# Antibody Fv design against a Eubacteriales GTP pyrophosphokinase

Target, GTP pyrophosphokinase from Eubacteriales (possibly a single domain): MEVSWSSAGKGKFEAEIQIKAIDRRGIVNEITHIVAMDKLSLNGINARKGKDSIVSINLLVEVNDTEELKILMKKLKAIPGVESIYRMTN

Starting Fv, numbered sequentially along each chain: VH: EVQLVQSGAEVKKPGSSVKVSCKASGYTFTRYYMHWVRQAPGQGLEWIGYINMGDGNTKYAQKFQGRVTLTSDKSTSTAYMELSSLRSEDTAVYYCARQRFPTSELGVWGQGTTVTVSS VL: DIQMTQSPSSLSASVGDRVTITCRASEHIVNFVSWYQQKPGKVPKLLIYNANKLKEGVPSRFSGSGSGTDFTLTISSLQPEDVATYYCQHFMYDTLTFGQGTRLEIK

The predicted pose of the binder on its target:
């Protein structure tokens, strides 16, 4: 009996993250810089200005496992002005 | 992949309205924006706006505010663009094109609908 | 709104030439630029997304580069079927912007 345990660990999967942050110049650039420094592929980003000076930012990143995603999210949460960060479920 | 099929050519008089449809064939699920883009003869591509196919929210280019209405019918997977107060300079090919949020590219395009505005 | 300015507006080149088309954004837009090819009488077709990623099925002679404000589409060896108008595009803050287009012809 052969069980394929490493398919998720070998193949990258896409994860979507939503960030809510105080709108300021450069916030998108700081986010994309951190993704690049972690050597992750960024397949999409969308920033939408909301009311009350908040920006909503959705990222689509390729990660190898949930630990990489967790590390990235911790770094993004630490950016000044980030109020919340969630992994989106689809 | 998804195919976008648009309604047929229209000939309209100045001051009237036109409504163009764009039906997605194949399965379209979550997080798609349908954009509308036009191209006047010999000219470049001009963005009109988008509709979020999931929740019906819209955004319009400032040039078209007040004249354009984008709607959708989820049950038929069809988006609609209505442009009012037509003028001769609205003569163009009108395209629908699909964006998968949160990416930025328009990966699937309709075949285009020619709208001619003439007296 | 962000403006995307393409140059040149038109160009002629010979088969086999290396062709470069540029697109300049009025603000820093990271790498979220797409490039489209529109052959005469046809609908636009996506070539490049995220500045440098080749859409599946697009010939490898097409490539994209750039980040920030300056972006380039390159055709490494021009072929007769590459006669088209090329557009850059950006989407951010719920606004989509096209460059004005570059018409490419064969000498």
């Amino acid at each position: 009996m052969e069980v394929s345990w490493s398919s998720a660990g070998k193949g990258k999967f896409e994860a979507e993250i939503q960030i809510k942050a105080i709108d300021r110049r450069g916030i998108v650039n700081e986010i994309t810089h951190i993704v690049a420094m972690d050597k992750l592929s960024l397949n999409g980003i969308n920033a939408r200005k909301g009311k009350d000076s908040i920006v909503s930012i959705n990222l689509l990143v390729e990660v190898n496992d949930t630990e990489e995603l967790k590390i990235l999210m911790k770094k993004l949460k630490a950016i000044p002005g980030v109020e919340s960060i969630y992994r989106m479920t689809n | 992949e998804v195919q976008l099929v648009q309604s047929g050519a229209e000939v309209k008089k100045p001051g009237s309205s036109v409504k163009v449809s764009c039906k997605a064939s194949g399965y379209t699920f979550t997080r798609y924006y349908m954009h509308w883009v036009r191209q006047a003869p010999g000219q470049g591509l001009e963005w009109i706006g988008y509709i979020n196919m999931g929740d019906g929210n819209t955004k319009y280019a400032q040039k078209f505010q007040g004249r354009v209405t984008l709607t959708s019918d989820k049950s038929t997977s069809t988006a609609y663009m209505e442009l009012s107060s037509l003028r001769s300079e609205d003569t163009a090919v009108y395209y629908c094109a699909r964006q998968r949020f949160p990416t930025s590219e328009l990966g699937v395009w309709g075949q285009g609908t020619t709208v001619t505005v003439s007296s | 709104d962000i403006q995307m300015t393409q140059s040149p507006s038109s160009l002629s080149a010979s088969v086999g030439d290396r062709v470069t088309i540029t697109c300049r954004a009025s603000e820093h837009i990271v790498n979220f630029v797409s490039w489209y090819q529109q052959k005469p009488g046809k609908v636009p077709k996506l070539l490049i997304y995220n500045a440098n990623k080749l859409k599946e099925g697009v010939p490898s002679r097409f490539s994209g580069s750039g980040s920030g404000t300056d972006f380039t589409l390159t055709i490494s060896s021009l072929q007769p079927e590459d006669v088209a108008t090329y557009y850059c595009q950006h989407f951010m803050y719920d606004t989509l912007t096209f460059g004005q287009g570059t018409r490419l012809e064969i000498k």

All structures and outcomes here come from computational prediction, and none is a laboratory measurement.

## 1. Light F32Y, N50S and Y93I

Swapping in light F32Y, N50S and Y93I gives a mutant that ranks worse than the parent, the best design so far and here the starting Fv. In CDR-L1, F32 lies against target L42, G44 and I45, whereas tyrosine meets V28 and I45. In CDR-L2, the shorter S50 gives up the hydrogen bond from N50 to the target N43 backbone. In CDR-L3, I93 keeps the main-chain bond to target A47 and adds one to N46, but heavy P102 loses its bond to I45. The swaps cannot be judged separately.

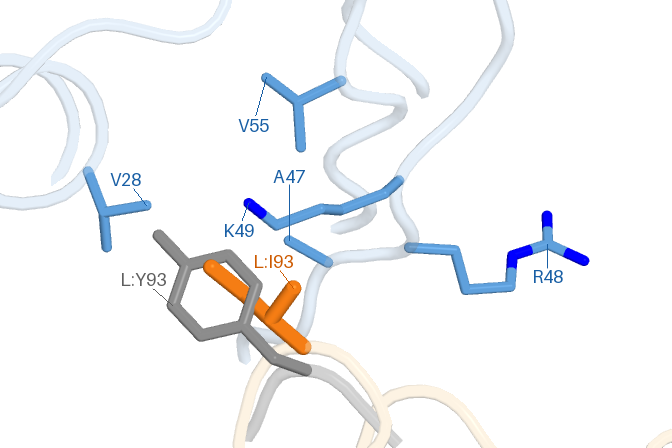
Light Y93I near target V28, A47, R48, K49 and V55, with the old side chain gray, the new one orange and target residues blue. Only one of the repeated predictions is pictured each time, with dashes for its possible hydrogen bonds; some don't hold up in repeat predictions, and the text doesn't count them.

## 2. Heavy F101P, light V30N and M92F

Heavy F101P with light V30N and M92F is predicted to impair binding. The F101 ring in CDR-H3 covers target N46, R48 and N58, while proline reaches only N46. Light N30 drops the contact valine makes with target T32, and light 92 shifts from N46 and A47 to V28 and I45. Light Y93 also loses its backbone bond to target A47. A new bond from heavy Y33 to target N46 does not appear to compensate.

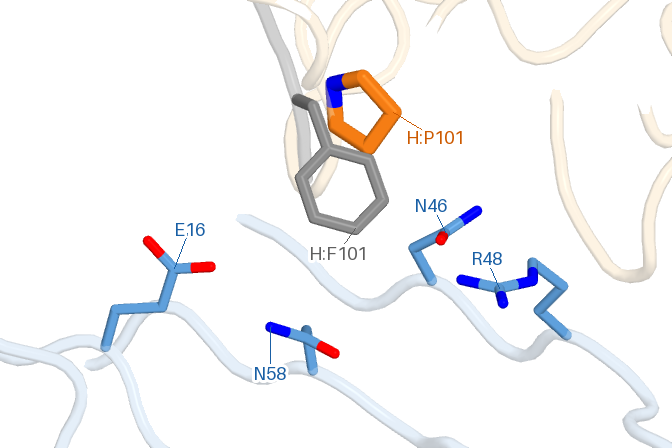
Heavy F101P with target E16, N46, R48 and N58.

## 3. Heavy R31Y and light N50Y

The mutant carrying heavy R31Y and light N50Y comes out far behind in the prediction. In the parent, heavy R31 in CDR-H1 forms a salt bridge with target E16, and light N50 bonds to the N43 backbone. Tyrosine lacks the charge for the first role and may be too bulky for the second. The mutant cannot be placed reliably on the target, so its own contacts are unknown.

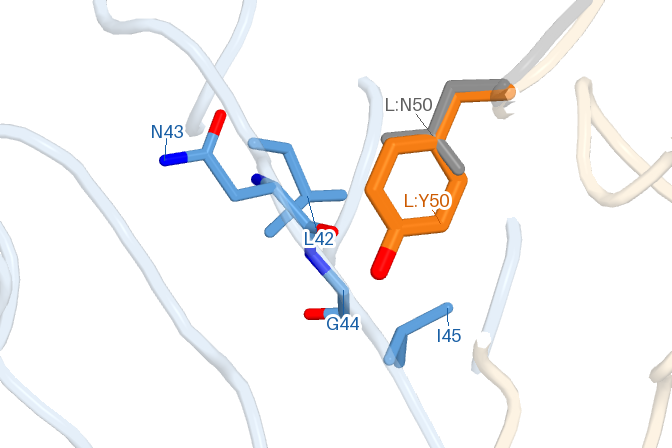
Light N50Y laid onto the parent's pose, beside target L42, N43, G44 and I45.

## 4. Light M92L

Light M92L ranks about level with the parent, which stays. Methionine rests against target N46 and A47; leucine leans on I45 and makes backbone hydrogen bonds with N46 and A47. Meanwhile light Y93 loses its A47 bond and K49 contact, and light K53 its bond to target N43. This similarly sized hydrophobic residue seems to redistribute contacts with no net benefit.

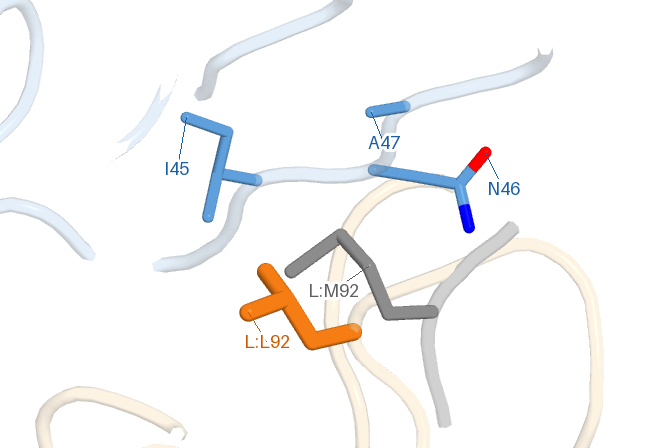
Light M92L next to target I45, N46 and A47.

## 5. Heavy R31V and T103D, light M92I

Combining heavy R31V and T103D with light M92I brings a large predicted loss, and no dependable binding mode emerges. Valine cannot keep the salt bridge to target E16. Heavy T103 only grazes target N43, G44 and L60, so aspartate would put a charge beside a partly hydrophobic patch. Isoleucine adds branching near the backbone at light 92. Any of these could contribute.

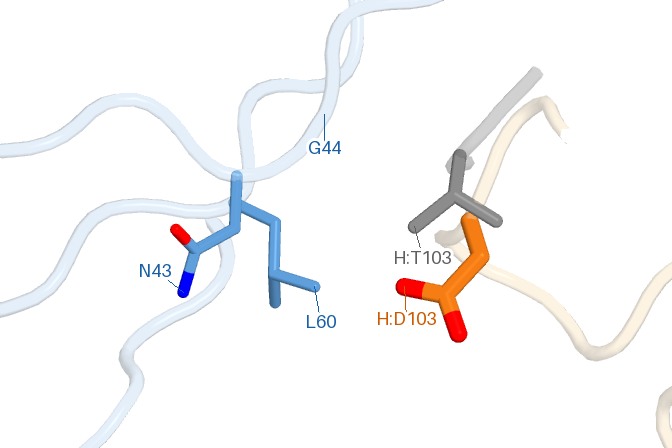
Heavy T103D superposed on the parent's pose, with target N43, G44 and L60.

## 6. Heavy R31Y, light K53T and M92I

With heavy R31Y, light K53T and light M92I, the Fv is predicted to bind far worse. Its placement is too uncertain to read contacts. Threonine is probably too short to copy the hydrogen bond from light K53 to target N43, and the bridge to E16 is again removed. Mutants 3, 5 and 6 all replace heavy R31, but never alone.

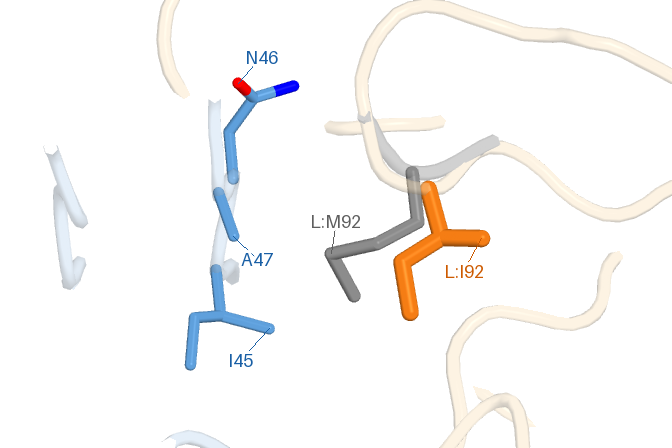
Light M92I overlaid on the parent's pose, near target I45, N46 and A47.

## 7. Heavy R31E

Heavy R31E alone ranks worse. Arginine pairs with target E16, whereas glutamate, carrying the same charge as E16, finds no lasting partner. Heavy P102 also slips off E16, although heavy Y33 gains a bond to target R48 and light F91 reaches N46. This swap isolates position 31 and suggests that its positive charge matters, consistent with the tyrosine and valine mutants.

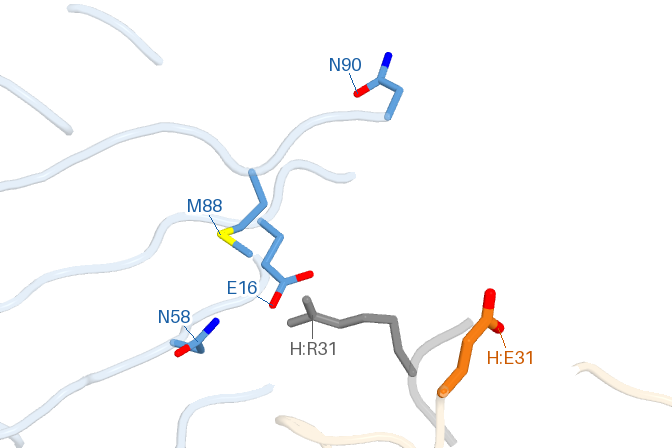
Heavy R31E with target E16, N58, M88 and N90.

## 8. Heavy P102M

The single swap heavy P102M falls far behind in the prediction. In CDR-H3, P102 nestles against target E16, N58 and L60 while its backbone bonds to that of I45. Methionine yields no trustworthy complex. A long, flexible side chain may fit this strand surface poorly, and it lacks proline's restraint on the loop.

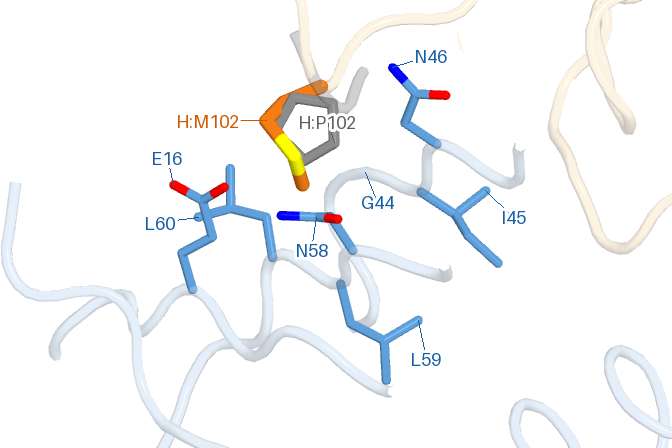
Heavy P102M among target E16, G44, I45, N46, N58, L59 and L60.

## 9. Heavy P102A

Heavy P102A is predicted to impair binding greatly, again leaving the docking unresolved. Alanine is small, so excess bulk cannot explain both swaps at this position. More likely, the proline ring both fills the space by target E16, N58 and L60 and shapes the loop for its bond to I45.

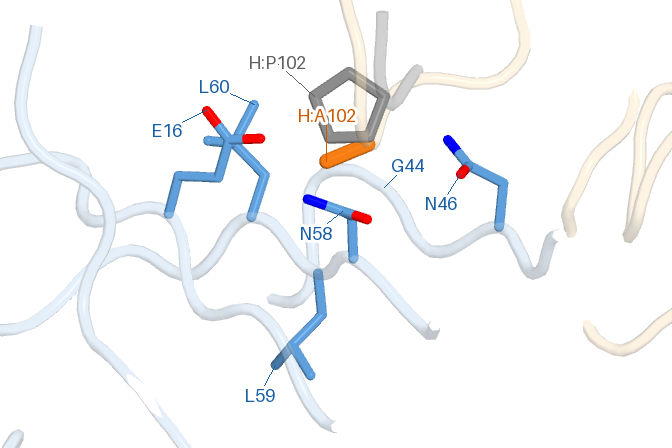
Heavy P102A amid target E16, G44, N46, N58, L59 and L60.

## 10. Heavy R100F and F101K, light M92R

Heavy R100F and F101K together with light M92R rank far worse, with no settled orientation on the target. Phenylalanine cannot replace the salt bridge from heavy R100 to target E14. The other swaps put positive charges where hydrophobic side chains meet target N46, A47, R48 and N58. Repulsion from R48 is plausible, though no swap is isolated.

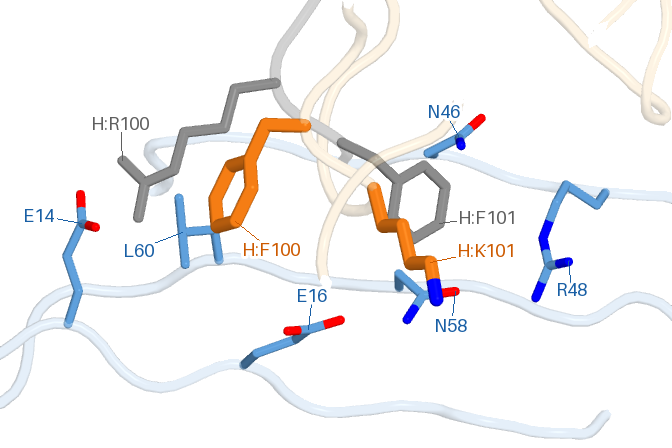
Heavy F101K and R100F with target E14, E16, N46, R48, N58 and L60.

## 11. Light F32V

Light F32V is predicted to improve binding and becomes the parent. Phenylalanine spans target L42, G44 and I45, while valine merely brushes I45. The new contacts appear elsewhere: light V30 meets V28 and N29 on the target helix, and light K53 adds a hydrogen bond to S41. The smaller side chain may let the light chain seat better, which also fits the loss seen in the mutant containing F32Y.

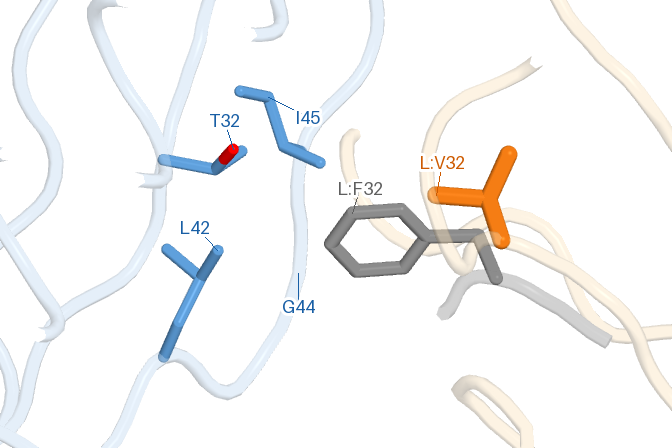
Light F32V beside target T32, L42, G44 and I45.

## 12. Heavy Y33D

Heavy Y33D leaves the prediction essentially unchanged and is not kept. This CDR-H1 tyrosine hardly reaches target R48, whereas aspartate forms a salt bridge with it, as now does light D94. Light Y93 gains contact with target V55, but light K53 loses its S41 bond. The cost of stripping water from exposed charges may offset the new pairs.

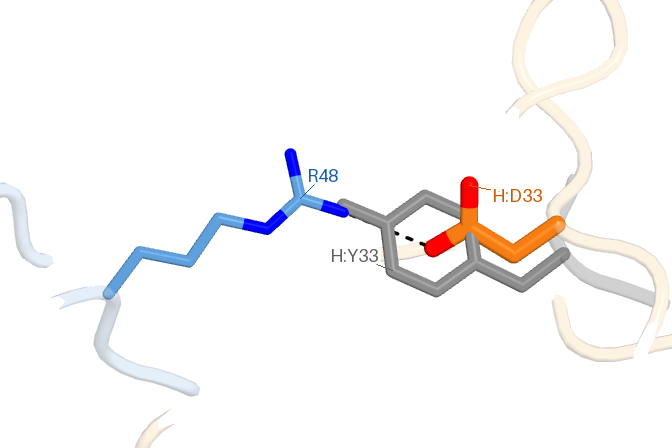
Heavy Y33D and target R48.

## 13. Heavy F101S, P102Q and T103N

A large predicted loss follows from heavy F101S, P102Q and T103N. The mutant has no credible bound structure. Polar side chains replace the rings that cover target E16, N46, R48, N58 and L60, along with the lightly engaged threonine. Given mutants 8 and 9, losing proline could be enough, so little is learned about the other swaps.

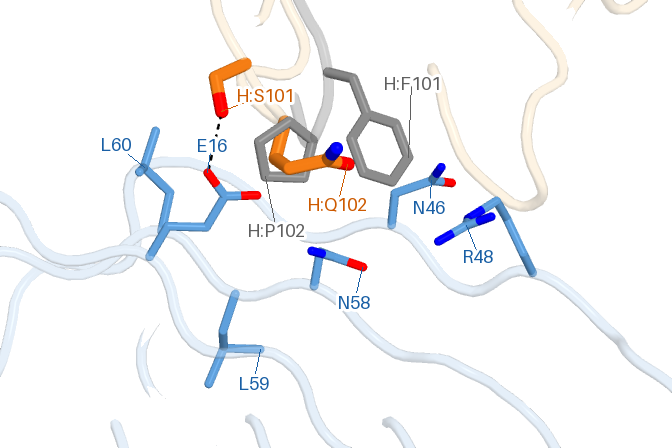
Heavy P102Q and F101S with target E16, N46, R48, N58, L59 and L60.

## 14. Light V30K and M92Y

Light V30K plus M92Y is predicted to bind far worse. K30 still touches target V28 and now hydrogen-bonds to N29, while Y92 keeps N46 but lets go of A47. Heavy R100 gains a salt bridge to target E14, yet light N50 and Y93 lose their bonds to the N43 and A47 backbones. Mutant 2 also changes light 30, puts an aromatic at 92 and loses the A47 bond, hinting that a ring there disturbs the pairing.

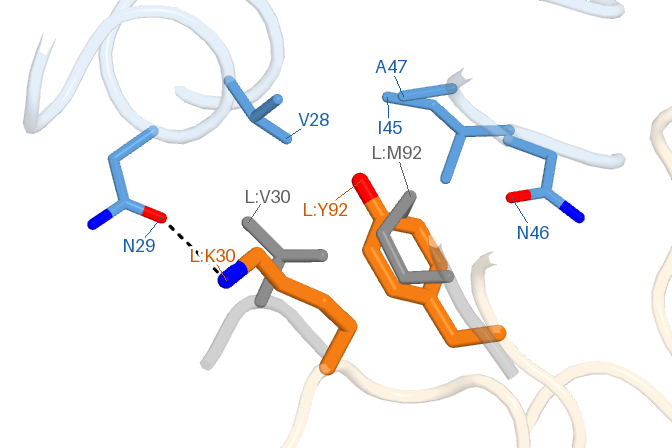
Light M92Y and V30K near target V28, N29, I45, N46 and A47.

## 15. Heavy S104Q, light K53L and Y93P

The mutant with heavy S104Q, light K53L and light Y93P ranks far worse and cannot be docked with confidence. Heavy S104 has no persistent contact to lose, but leucine cannot make the bonds from light K53 to target S41 and N43. Proline removes the light Y93 ring from target A47, R48 and K49, and lacks the amide hydrogen that backbone pairing with A47 may need.

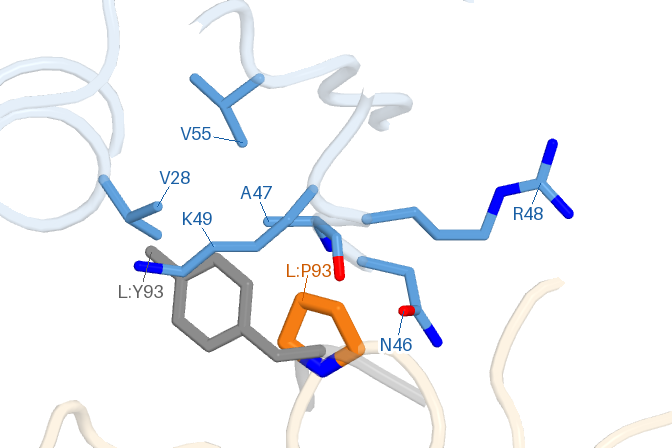
Light Y93P mapped onto the parent's pose, with target V28, N46, A47, R48, K49 and V55.

## 16. Light V30G and N31P

Light V30G with N31P comes out ahead in the prediction, and both swaps carry forward. Glycine trades valine's side-chain contacts with target V28 and N29 for a backbone hydrogen bond to N29. P31 rests against target T32, where asparagine has no regular partner, and light Y93 extends to V55. Flexible glycine beside rigid proline may fit CDR-L1 to the helix, though neither is tested alone.

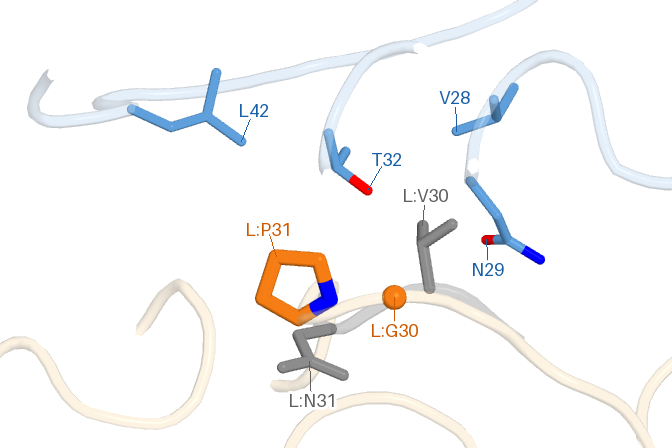
Light V30G and N31P beside target V28, N29, T32 and L42.

## 17. Heavy T103Y and S104T, light T95V

Heavy T103Y and S104T with light T95V score about even in the prediction, so the parent stands. Where threonine only skims the surface, Y103 lies against target N43 and L60 and bonds to E14. Heavy 104 goes from grazing target I45 to contacting N46, and light 95 stays unengaged. Light N50 loses its bond to the target N43 backbone, possibly cancelling these additions.

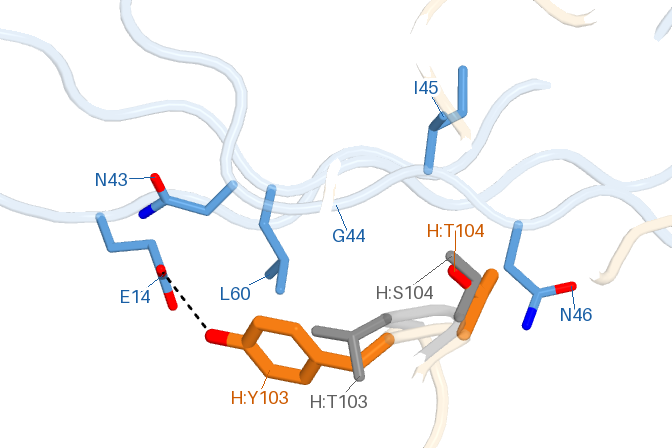
Heavy T103Y and S104T with target E14, N43, G44, I45, N46 and L60.

## 18. Heavy F29S and T103Y, light D94G

Heavy F29S and T103Y with light D94G give a predicted gain, and all are kept. Y103 again covers target N43 and L60, now without the E14 bond, and the retained heavy S104 bonds to the I45 backbone. Light G94 gives up aspartate's faint contact with target R48. Light Y93 reaches V28, while light G30 loses its N29 bond and light M92 its I45 contact. Heavy 29 makes no stable contact before or after, so contacts do not explain its role. Since mutant 17 also carries T103Y, the tyrosine cannot take sole credit.

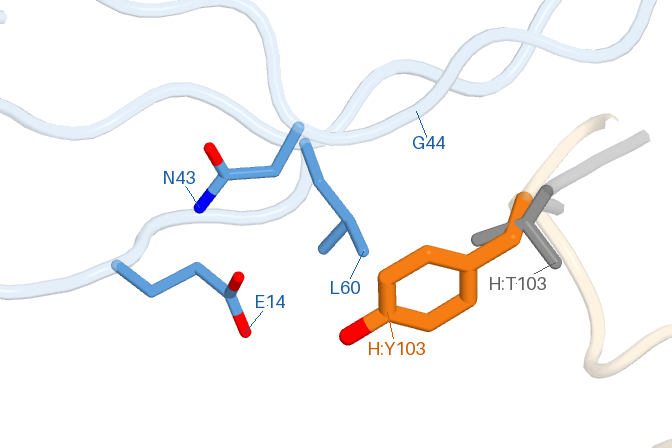
Heavy T103Y near target E14, N43, G44 and L60.

## What the predictions favor for this target

Mutant 18 is the best design overall, ranking far better than the start with a confidently predicted interface. It carries heavy F29S and T103Y and light V30G, N31P, F32V and D94G.

Final Fv: VH: EVQLVQSGAEVKKPGSSVKVSCKASGYTSTRYYMHWVRQAPGQGLEWIGYINMGDGNTKYAQKFQGRVTLTSDKSTSTAYMELSSLRSEDTAVYYCARQRFPYSELGVWGQGTTVTVSS VL: DIQMTQSPSSLSASVGDRVTITCRASEHIGPVVSWYQQKPGKVPKLLIYNANKLKEGVPSRFSGSGSGTDFTLTISSLQPEDVATYYCQHFMYGTLTFGQGTRLEIK

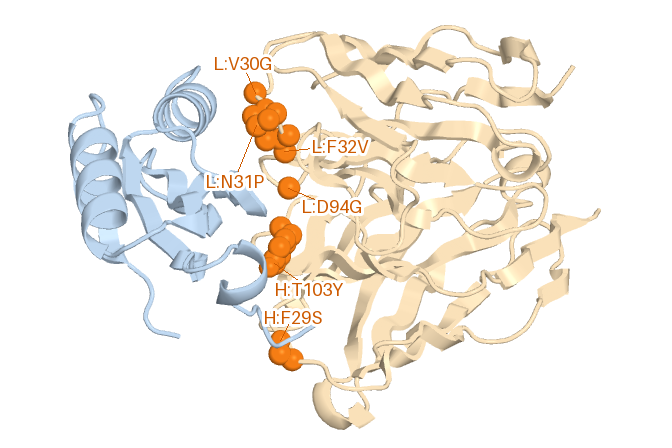
The whole final complex, with the target pale blue, the binder pale orange and side chains that differ from the start as orange spheres.

On the heavy chain, the predictions favor a positive charge at 31 facing target E16 and proline at 102 against E16, N58 and L60, both supported by single swaps. Aromatic rings at 101, over N46, R48 and N58, and at 103, over N43 and L60, complete the modelled surface, though their support comes only from combined swaps.

On the light chain, they favor valine over phenylalanine at 32, and glycine and proline at 30 and 31 beside the target helix. Methionine or leucine suits 92, and Y93 spreads from V28 to K49 and V55. Polar N50 and K53 supply hydrogen bonds along target S41 to N43.

Backbone bonds to target N43, I45 and A47 appear worth preserving. The predictions disfavor replacing heavy P102 or reversing the charge at heavy 31 and, more tentatively, placing an aromatic at light 92. Added contacts are no guarantee: new salt bridges to target R48 bring no predicted gain, while trimming light 32 does.